Antibody Fv variants against a Bacteriovorax response regulatory domain

The target is a response regulatory domain-containing protein from an unclassified Bacteriovorax.

Target sequence: MTGKYKFLLVDDEPDIREIYEIFLSNILGKDFKFHFFLNGEECMKFMQNNCTPEDKVFVITDINMPVMDGFTLLKNLKESFQKVEVALCSAYDTNDYKCKGRDLGAIEFLPKPVDFERVASMIEERISS

Starting Fv, numbered sequentially along each chain: VH: EVQLQESGPSLVKPSQTLSLTCSVTGDSITGADWSWIRKFPGNKLEYMGYIDSEGSTYYHPSLKSRISITRDTSKNQHYLQLSSVTTEDTATYYCANLELDYWGEGTLVTVSA VL: DIVLTQSPATLSVTPGDSVSLSCRASQSVYYSLHWYQQKSHESPRLLIKYMLLLASGIPSRFSGSGSGTDFTLSINSVETEDFGMYFCQQGNSKQTTFGGGTKLEIK

The predicted pose of the binder on its target:
């Protein structure tokens, strides 16, 4: 929205949406809102239809997803939306993934299972700014 | 509805290779990841490994030298081979999806001379 | 390996009792803890996903709770069909481990 941070979460597992809702509402309050997408393509469509390159958007995306994986999503987001910030999330904790993500412009790498205190802290920093 | 069924011999001699087949119906094996689990006498469950949709495998470190998980996409089947078995490999063997929410019926394999 | 310790090993109850089964992890598994039921001569049946989420078709008398290393499966008003083994399971495909189980039996 106008001047507000948008928070986008991308993971191909539907149960993860409910887990994010439960844990983030407990930490950040019931009024906290985010958008959830099952793959990178749906996330990109949302960005293209609802956002400008000047909008403040924070994306947390799984890497291994069908249709459009997290690395491809990261690359496409940085090409079209220069202010977007992307954190990558993966059950596969390898230095190769961390290095590739950094080279593509990811601001953070979050191993699964997700530390929701860490995620909530990253969100609070952006809401306060 | 996805269904899984294990098949193979119920008796294997020590030092031989245990070979089991998991037949999948209701979905293609190339669209998902598939696991093998075994349950020992005394109710201990052990995760053995998986094969992913790309054909790559993960094996439990304690089994790594003896285990092989493979697949035949044309038959919609995946396979477990466990070499050099001993009586300690006597267990009920299950196939399941990676998330462990669909399980086969299980097949008891006894290793005995 | 992450060790899951379930207690008690055996729990004897009368139908209608409410019970709690414990699973403790040797290190934090966050929310990545799942519960299964296994009756004699049956395959394991998923009850609770991600410590909290009731699996499809599971009666609402089952619930899960916990935090990081300490997890509880609760059964409100045990029914005769509930007797059997209960296992916790942690992690994703890379480091999946199971607890030793709790046998729920009729008193």
């Amino acid at each position: 929205m106008t001047g507000k941070y948008k928070f986008l979460l991308v993971d191909d597992e539907p149960d993860i949406r409910e887990i994010y809702e439960i844990f983030l509402s407990n930490i950040l309050g019931k009024d906290f809102k985010f958008h959830f997408f099952l793959n990178g393509e749906e996330c990109m469509k949302f960005m293209q239809n609802n956002c400008t390159p000047e909008d403040k958007v924070f994306v947390i995306t799984d890497i291994n997803m069908p249709v459009m994986d997290g690395f491809t999503l990261l690359k496409n987001l940085k090409e079209s939306f220069q202010k977007v910030e992307v954190a990558l999330c993966s059950a596969y904790d390898t230095n190769d993934y961390k290095c590739k993500g950094r080279d593509l412009g990811a601001i953070e790498f979050l191993p699964k299972p997700v530390d929701f205190e860490r995620v909530a802290s990253m969100i609070e920093e952006r809401i306060s700014s | 509805e996805v269904q899984l069924q294990e098949s193979g011999p119920s008796l294997v001699k020590p030092s031989q290779t245990l070979s089991l087949t998991c037949s999948v119906t209701g979905d293609s094996i190339t669209g998902a990841d598939w696991s093998w689990i075994r349950k020992f006498p005394g109710n201990k469950l052990e995760y053995m490994g998986y094969i992913d949709s790309e054909g790559s495998t993960y094996y439990h470190p304690s089994l790594k030298s003896r285990i092989s998980i493979t697949r035949d996409t044309s038959k919609n089947q995946h396979y477990l081979q466990l070499s050099s078995v001993t009586t300690e490999d006597t267990a009920t063997y299950y196939c399941a999806n990676l998330e462990l929410d669909y399980w086969g019926e299980g097949t008891l394999v006894t290793v005995s001379a | 390996d992450i060790v899951l310790t379930q207690s008690p090993a055996t729990l004897s109850v009368t139908p209608g009792d409410s019970v709690s089964l414990s699973c403790r992890a040797s290190q934090s598994v966050y929310y990545s803890l799942h519960w299964y039921q296994q009756k004699s001569h049956e395959s394991p049946r998923l009850l609770i996903k991600y410590m909290l989420l009731l699996a499809s078709g599971i009666p609402s008398r089952f619930s899960g709770s916990g935090s990081g290393t300490d997890f509880t499966l609760s059964i409100n008003s045990v029914e005769t069909e509930d007797f059997g083994m209960y296992f916790c399971q942690q992690g994703n495909s890379k480091q999946t481990t199971f607890g030793g189980g709790t046998k729920l039996e009729i008193k």

Every structure and binding effect described here is predicted by computation, not measured.

The first variant carries light Y30→R and light S93→V, and it outperforms the starting design in silico. In CDR-L1, the arginine keeps the tyrosine's packing on target P113 and D115 and adds a salt bridge to D115, while light V93 makes no steady contact. Light K49 gains a salt bridge to target E13, and light M51 leaves target F23. The added charge pairing may explain the gain, though neither mutation is isolated. This variant becomes the baseline.

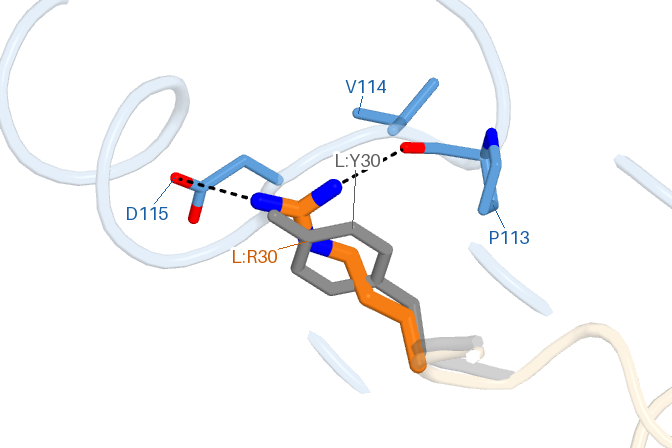
Light Y30→R beside target P113, V114 and D115, with the old side chain gray, the new one orange and target residues blue. Throughout, dashed lines are the polar contacts of just the one model drawn; the text counts only contacts that most of the models share.

With heavy G31→N, D33→E and S53→Y, the modelled interface improves. Heavy S53 has no steady partner, whereas the longer tyrosine reaches from CDR-H2 to hydrogen-bond with target D12 and lie against N64, M65 and P66. Heavy E33 only grazes target N64 and Y92, heavy N31 stays unengaged, and heavy Y50 now rests on target Y92. The new tyrosine seems the likeliest contributor, and all three mutations are kept.

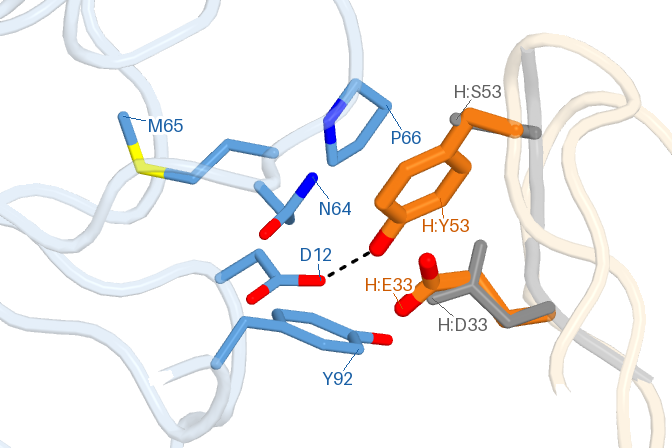
Heavy S53→Y and D33→E near target D12, N64, M65, P66 and Y92, with the old binder laid onto the new pose.

Heavy D52→Y, light S32→R and light Y50→D together underperform badly in silico. No reliable pose emerges, so only the old contacts offer clues. In the baseline, light Y50 hydrogen-bonds to target E13 and packs against E13, D15, I16 and I19. An aspartate would remove the ring and put negative charge beside two acids, although the bulkier residues at the other two sites could also be responsible. The baseline stands.

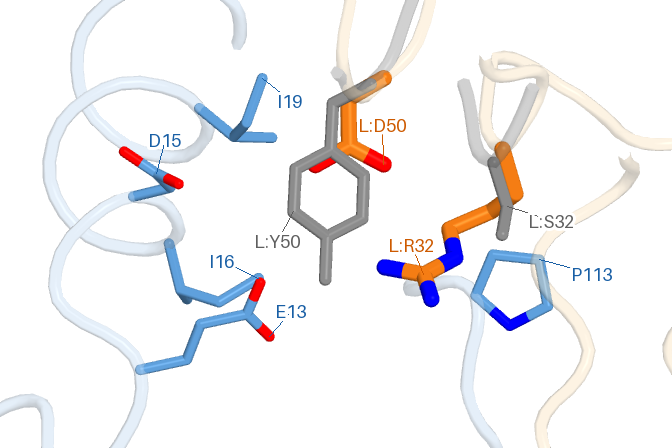
Light Y50→D and S32→R laid onto the earlier pose, with target E13, D15, I16, I19 and P113.

The next variant makes two reversions, heavy Y53→S and light V93→S, and is expected to be a weaker binder. Neither serine holds a steady contact. The tyrosine's hydrogen bond and loop packing disappear, as does a contact that light V93 makes with target A91 in the current baseline. Serine is probably too short at one or both sites, and the larger residues stay.

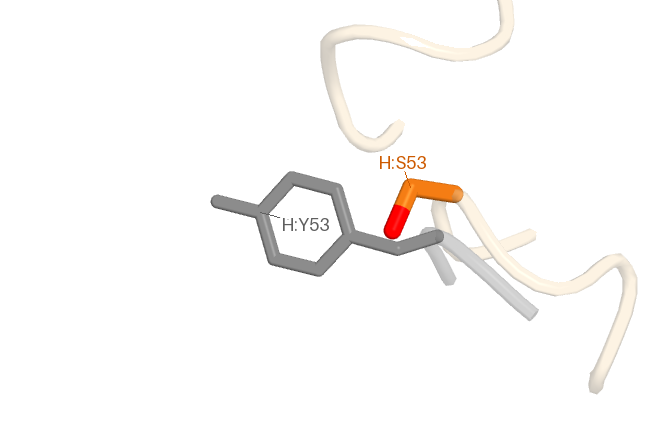
Heavy Y53→S, with the old binder laid onto the new pose and no target residue close enough to draw.

Pairing heavy D52→S with heavy E99→H gives a variant expected to be a stronger binder. In CDR-H3, heavy E99 presses against target E13, acid against acid, and histidine keeps that packing without the negative charge. Heavy S52 gives up only a marginal contact with target N64. Reduced repulsion is a plausible explanation, even though heavy D101 now lies near target E13. Both mutations join the baseline.

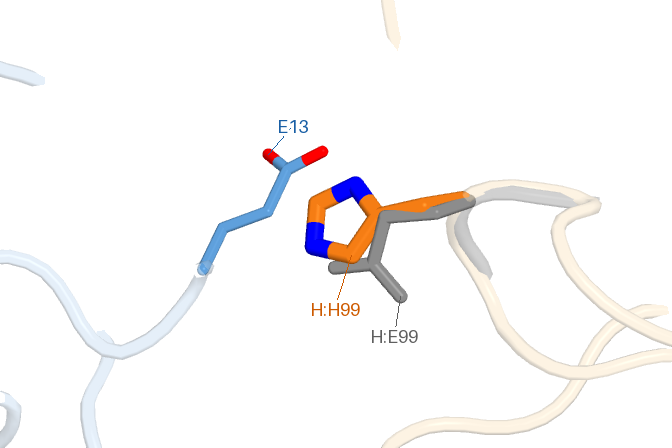
Heavy E99→H next to target E13.

With heavy Y53→W and D101→I, the modelled interface deteriorates sharply. Tryptophan still covers target M65 and P66 but loses the contact with N64 and the hydrogen bond to D12, suggesting that ring size cannot substitute for a well-placed hydroxyl. Isoleucine removes an acid near target E13 and D15 yet finds no steady partner, and it may carry a cost that the contacts do not show. Neither is kept.

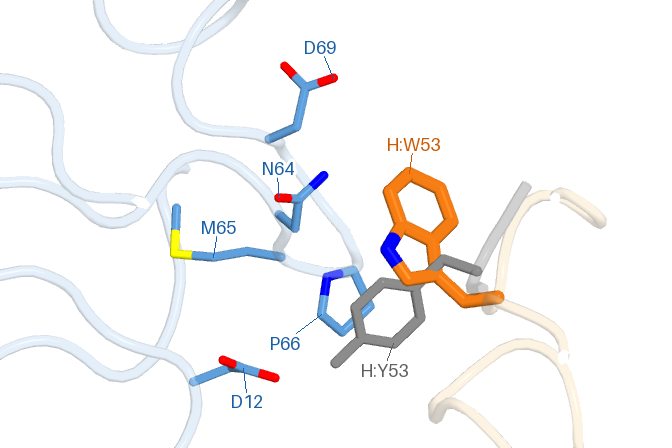
Heavy Y53→W among target D12, N64, M65, P66 and D69.

A variant with heavy Y50→V, light R30→L and light L52→I outperforms the baseline in silico. Light L30 stays against target P113 and D115, although the arginine's salt bridge and its hydrogen bond to the P113 backbone are gone. Light I52 keeps the contact with target I22. Heavy V50 only brushes target Y92, but heavy E33 and S52 now close around that ring, and heavy E54 hydrogen-bonds to target N64 and no longer sits near target D69. The smaller valine may let the heavy chain settle more favorably. All three mutations are carried forward.

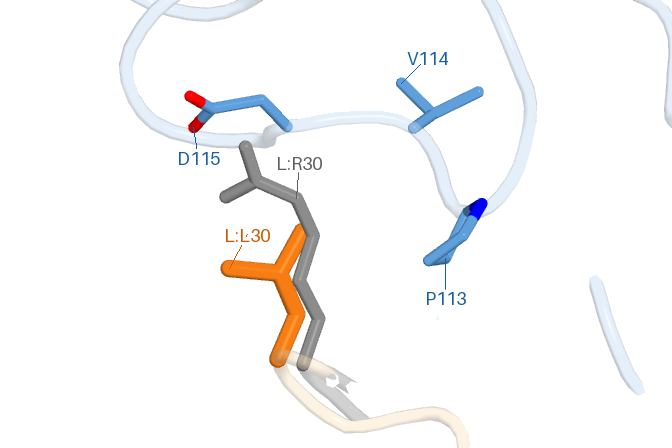
Light R30→L beside target P113, V114 and D115.

Heavy E54→R and Y58→E leave the modelled interface about as good as before. The arginine trades hydrogen bonds with target N64 and Y97 for a salt bridge to D69, and heavy E58 lies against target Y92 as the tyrosine does. These may be even exchanges, or opposing effects that cancel. The baseline is retained.

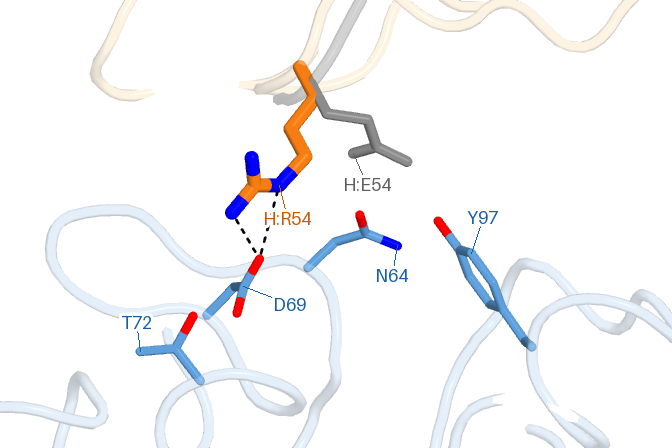
Heavy E54→R with target N64, D69, T72 and Y97.

Combining heavy Y58→R, light I52→T and light N92→S is expected to give a much weaker binder. Heavy R58 still meets target Y92, but light T52 lets go of target I22, and light S92 loses the asparagine's hydrogen bond to the target K112 backbone. Heavy H99 also loses its packing on target E13, and light K49 its salt bridge there. The shortened light-chain residues may loosen the wider interface, and the variant is dropped.

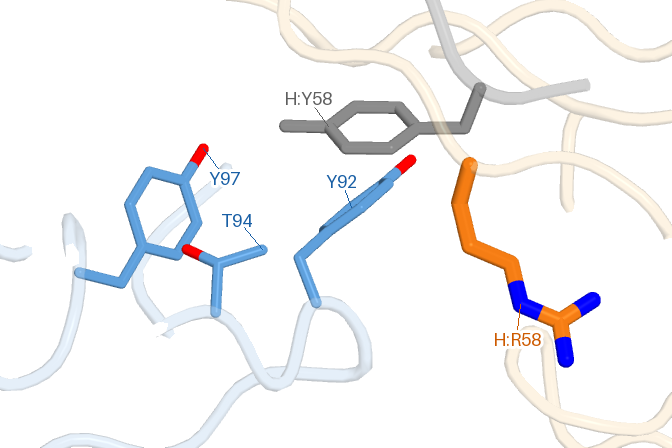
Heavy Y58→R near target Y92, T94 and Y97.

Next come light S32→I, Y50→M and I52→L, and the modelled interface deteriorates markedly. Methionine preserves packing on target E13, I16 and I19 but has no hydroxyl to bond with E13. Light I32 remains on target P113, while light L52 only skims target I22. The missing hydrogen bond is one likely cost, and extra bulk at light 32 may be another. None is adopted.

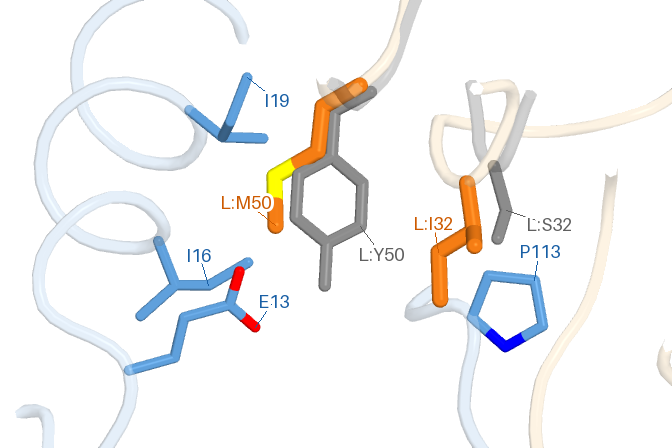
Light Y50→M and S32→I with target E13, I16, I19 and P113.

Heavy S52→R with light Y50→K underperforms by a wide margin in silico. The arginine stays on target Y92 and hydrogen-bonds to Y97, and the lysine replaces the tyrosine's hydrogen bond to target E13 with a salt bridge. However, heavy E54 loses its bonds to target N64 and Y97, and light K49 loses its bridge to target E13. The new charges appear to displace existing partners, and the baseline is unchanged.

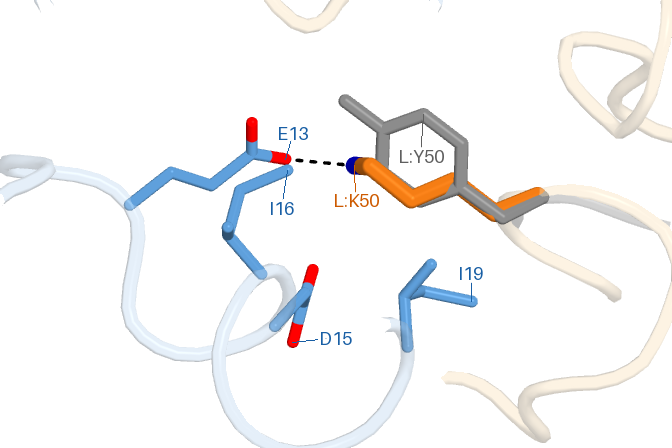
Light Y50→K facing target E13, D15, I16 and I19.

The variant with heavy Y53→Q and H99→E is expected to bind more weakly. Glutamine touches target M65 and bonds to its backbone, but gives up D12, N64 and P66. Glutamate again places like charge beside target E13. Either could account for the decline, consistent with earlier variants at both positions, and neither is kept.

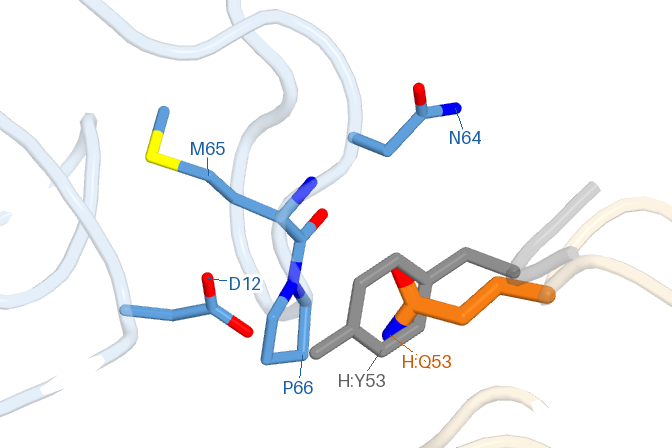
Heavy Y53→Q with target D12, N64, M65 and P66.

Light V29→I, L30→R and S32→M, all in CDR-L1, underperform in silico. Light I29 grazes target P113 just as valine does, the arginine restores the salt bridge to target D115, and the methionine extends its position's reach from target P113 to K112. These added contacts do not explain the result. The baseline holds.

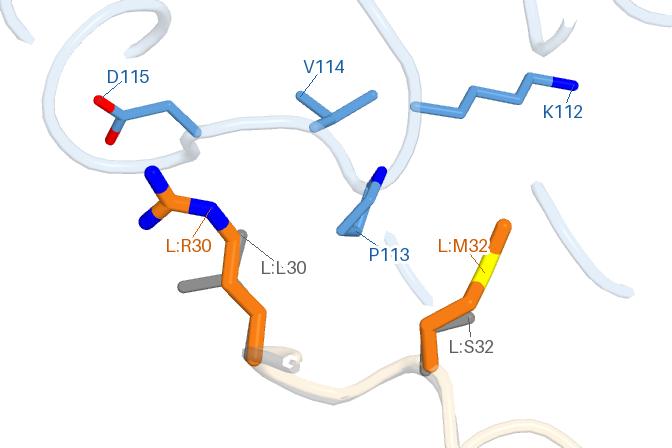
Light L30→R and S32→M along target K112, P113, V114 and D115.

Light Y31→W with light K49→Y is expected to be a far weaker binder. The variant cannot be placed on the target with confidence. In the baseline, light Y31 nestles among target I19, F23, P113, V114 and F116 and hydrogen-bonds to the V114 backbone, while the framework residue light K49 pairs with target E13 and D15. Tryptophan may fit that site poorly, and tyrosine cannot replace the lysine's charge. Both are discarded.

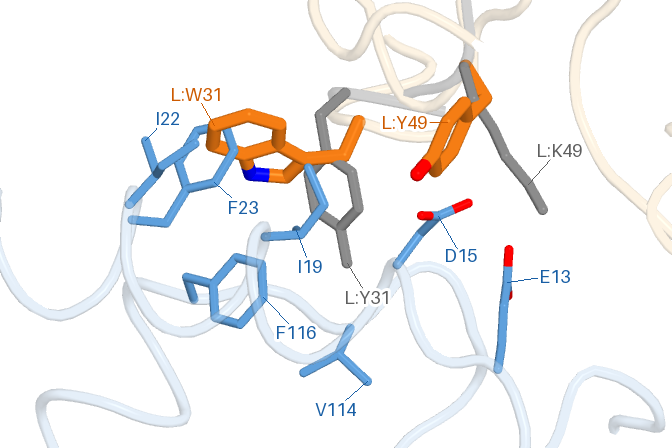
Light Y31→W and K49→Y laid onto the earlier pose, with target E13, D15, I19, I22, F23, V114 and F116.

With heavy Y53→D, heavy L98→W and light Y31→V, the modelled interface deteriorates greatly. Heavy D53 loses all the tyrosine's steady contacts, and heavy W98, like the leucine, hardly reaches the target. Light V31 retains target F23 and F116 but loses I19, P113 and V114, including the backbone hydrogen bond. Removing two well-connected tyrosines is the probable cause, though their shares cannot be separated. The variant is set aside.

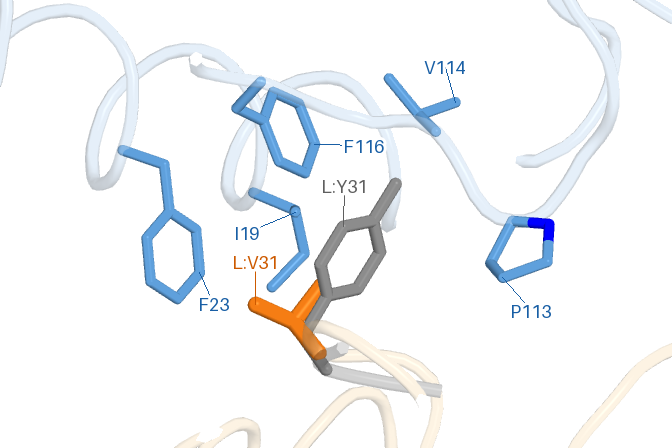
Light Y31→V among target I19, F23, P113, V114 and F116.

The best design is the seventh variant, which far outperforms the start in silico and has a confidently predicted interface. Relative to the start, it carries heavy G31→N, D33→E, Y50→V, D52→S, S53→Y and E99→H, with light Y30→L, L52→I and S93→V.

Final sequence: VH: EVQLQESGPSLVKPSQTLSLTCSVTGDSITNAEWSWIRKFPGNKLEYMGVISYEGSTYYHPSLKSRISITRDTSKNQHYLQLSSVTTEDTATYYCANLHLDYWGEGTLVTVSA VL: DIVLTQSPATLSVTPGDSVSLSCRASQSVLYSLHWYQQKSHESPRLLIKYMILLASGIPSRFSGSGSGTDFTLSINSVETEDFGMYFCQQGNVKQTTFGGGTKLEIK

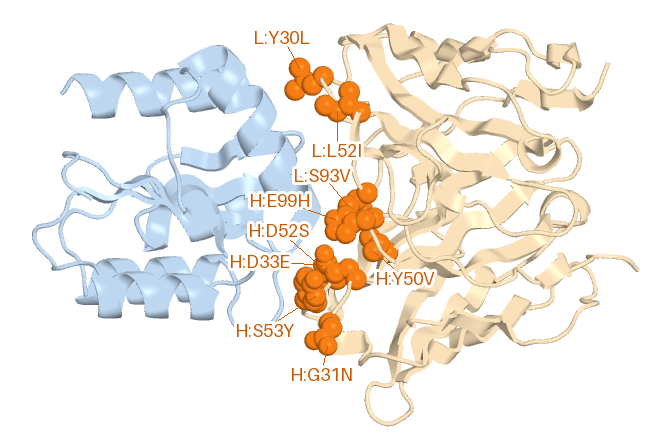
The whole final complex, with the target pale blue, the binder pale orange and side chains that differ from the start as orange spheres.

Because every variant combines mutations, preferences at single positions remain inferences. The predictions favor tyrosines that both pack and hydrogen-bond: light Y31 in the hydrophobic patch around target F23, V114 and F116, light Y50 across target E13, I16 and I19, and heavy Y53 between target D12 and the N64 to P66 loop. Facing the acidic target E13 and D15, they favor lysine at light 49 and histidine over glutamate at heavy 99.

Supporting contacts come from aliphatic light I52 and L53 on the target helix bearing I19 and I22, light N92 on the target K112 backbone, and light L30 and the small S32 on target P113. Heavy E33, S52 and Y58 and light V93 surround target Y92. The predictions disfavor replacing the three central tyrosines, enlarging light 32, or placing acids against target E13. They also give no consistent reward for an extra salt bridge, particularly one that comes at the expense of an existing interaction.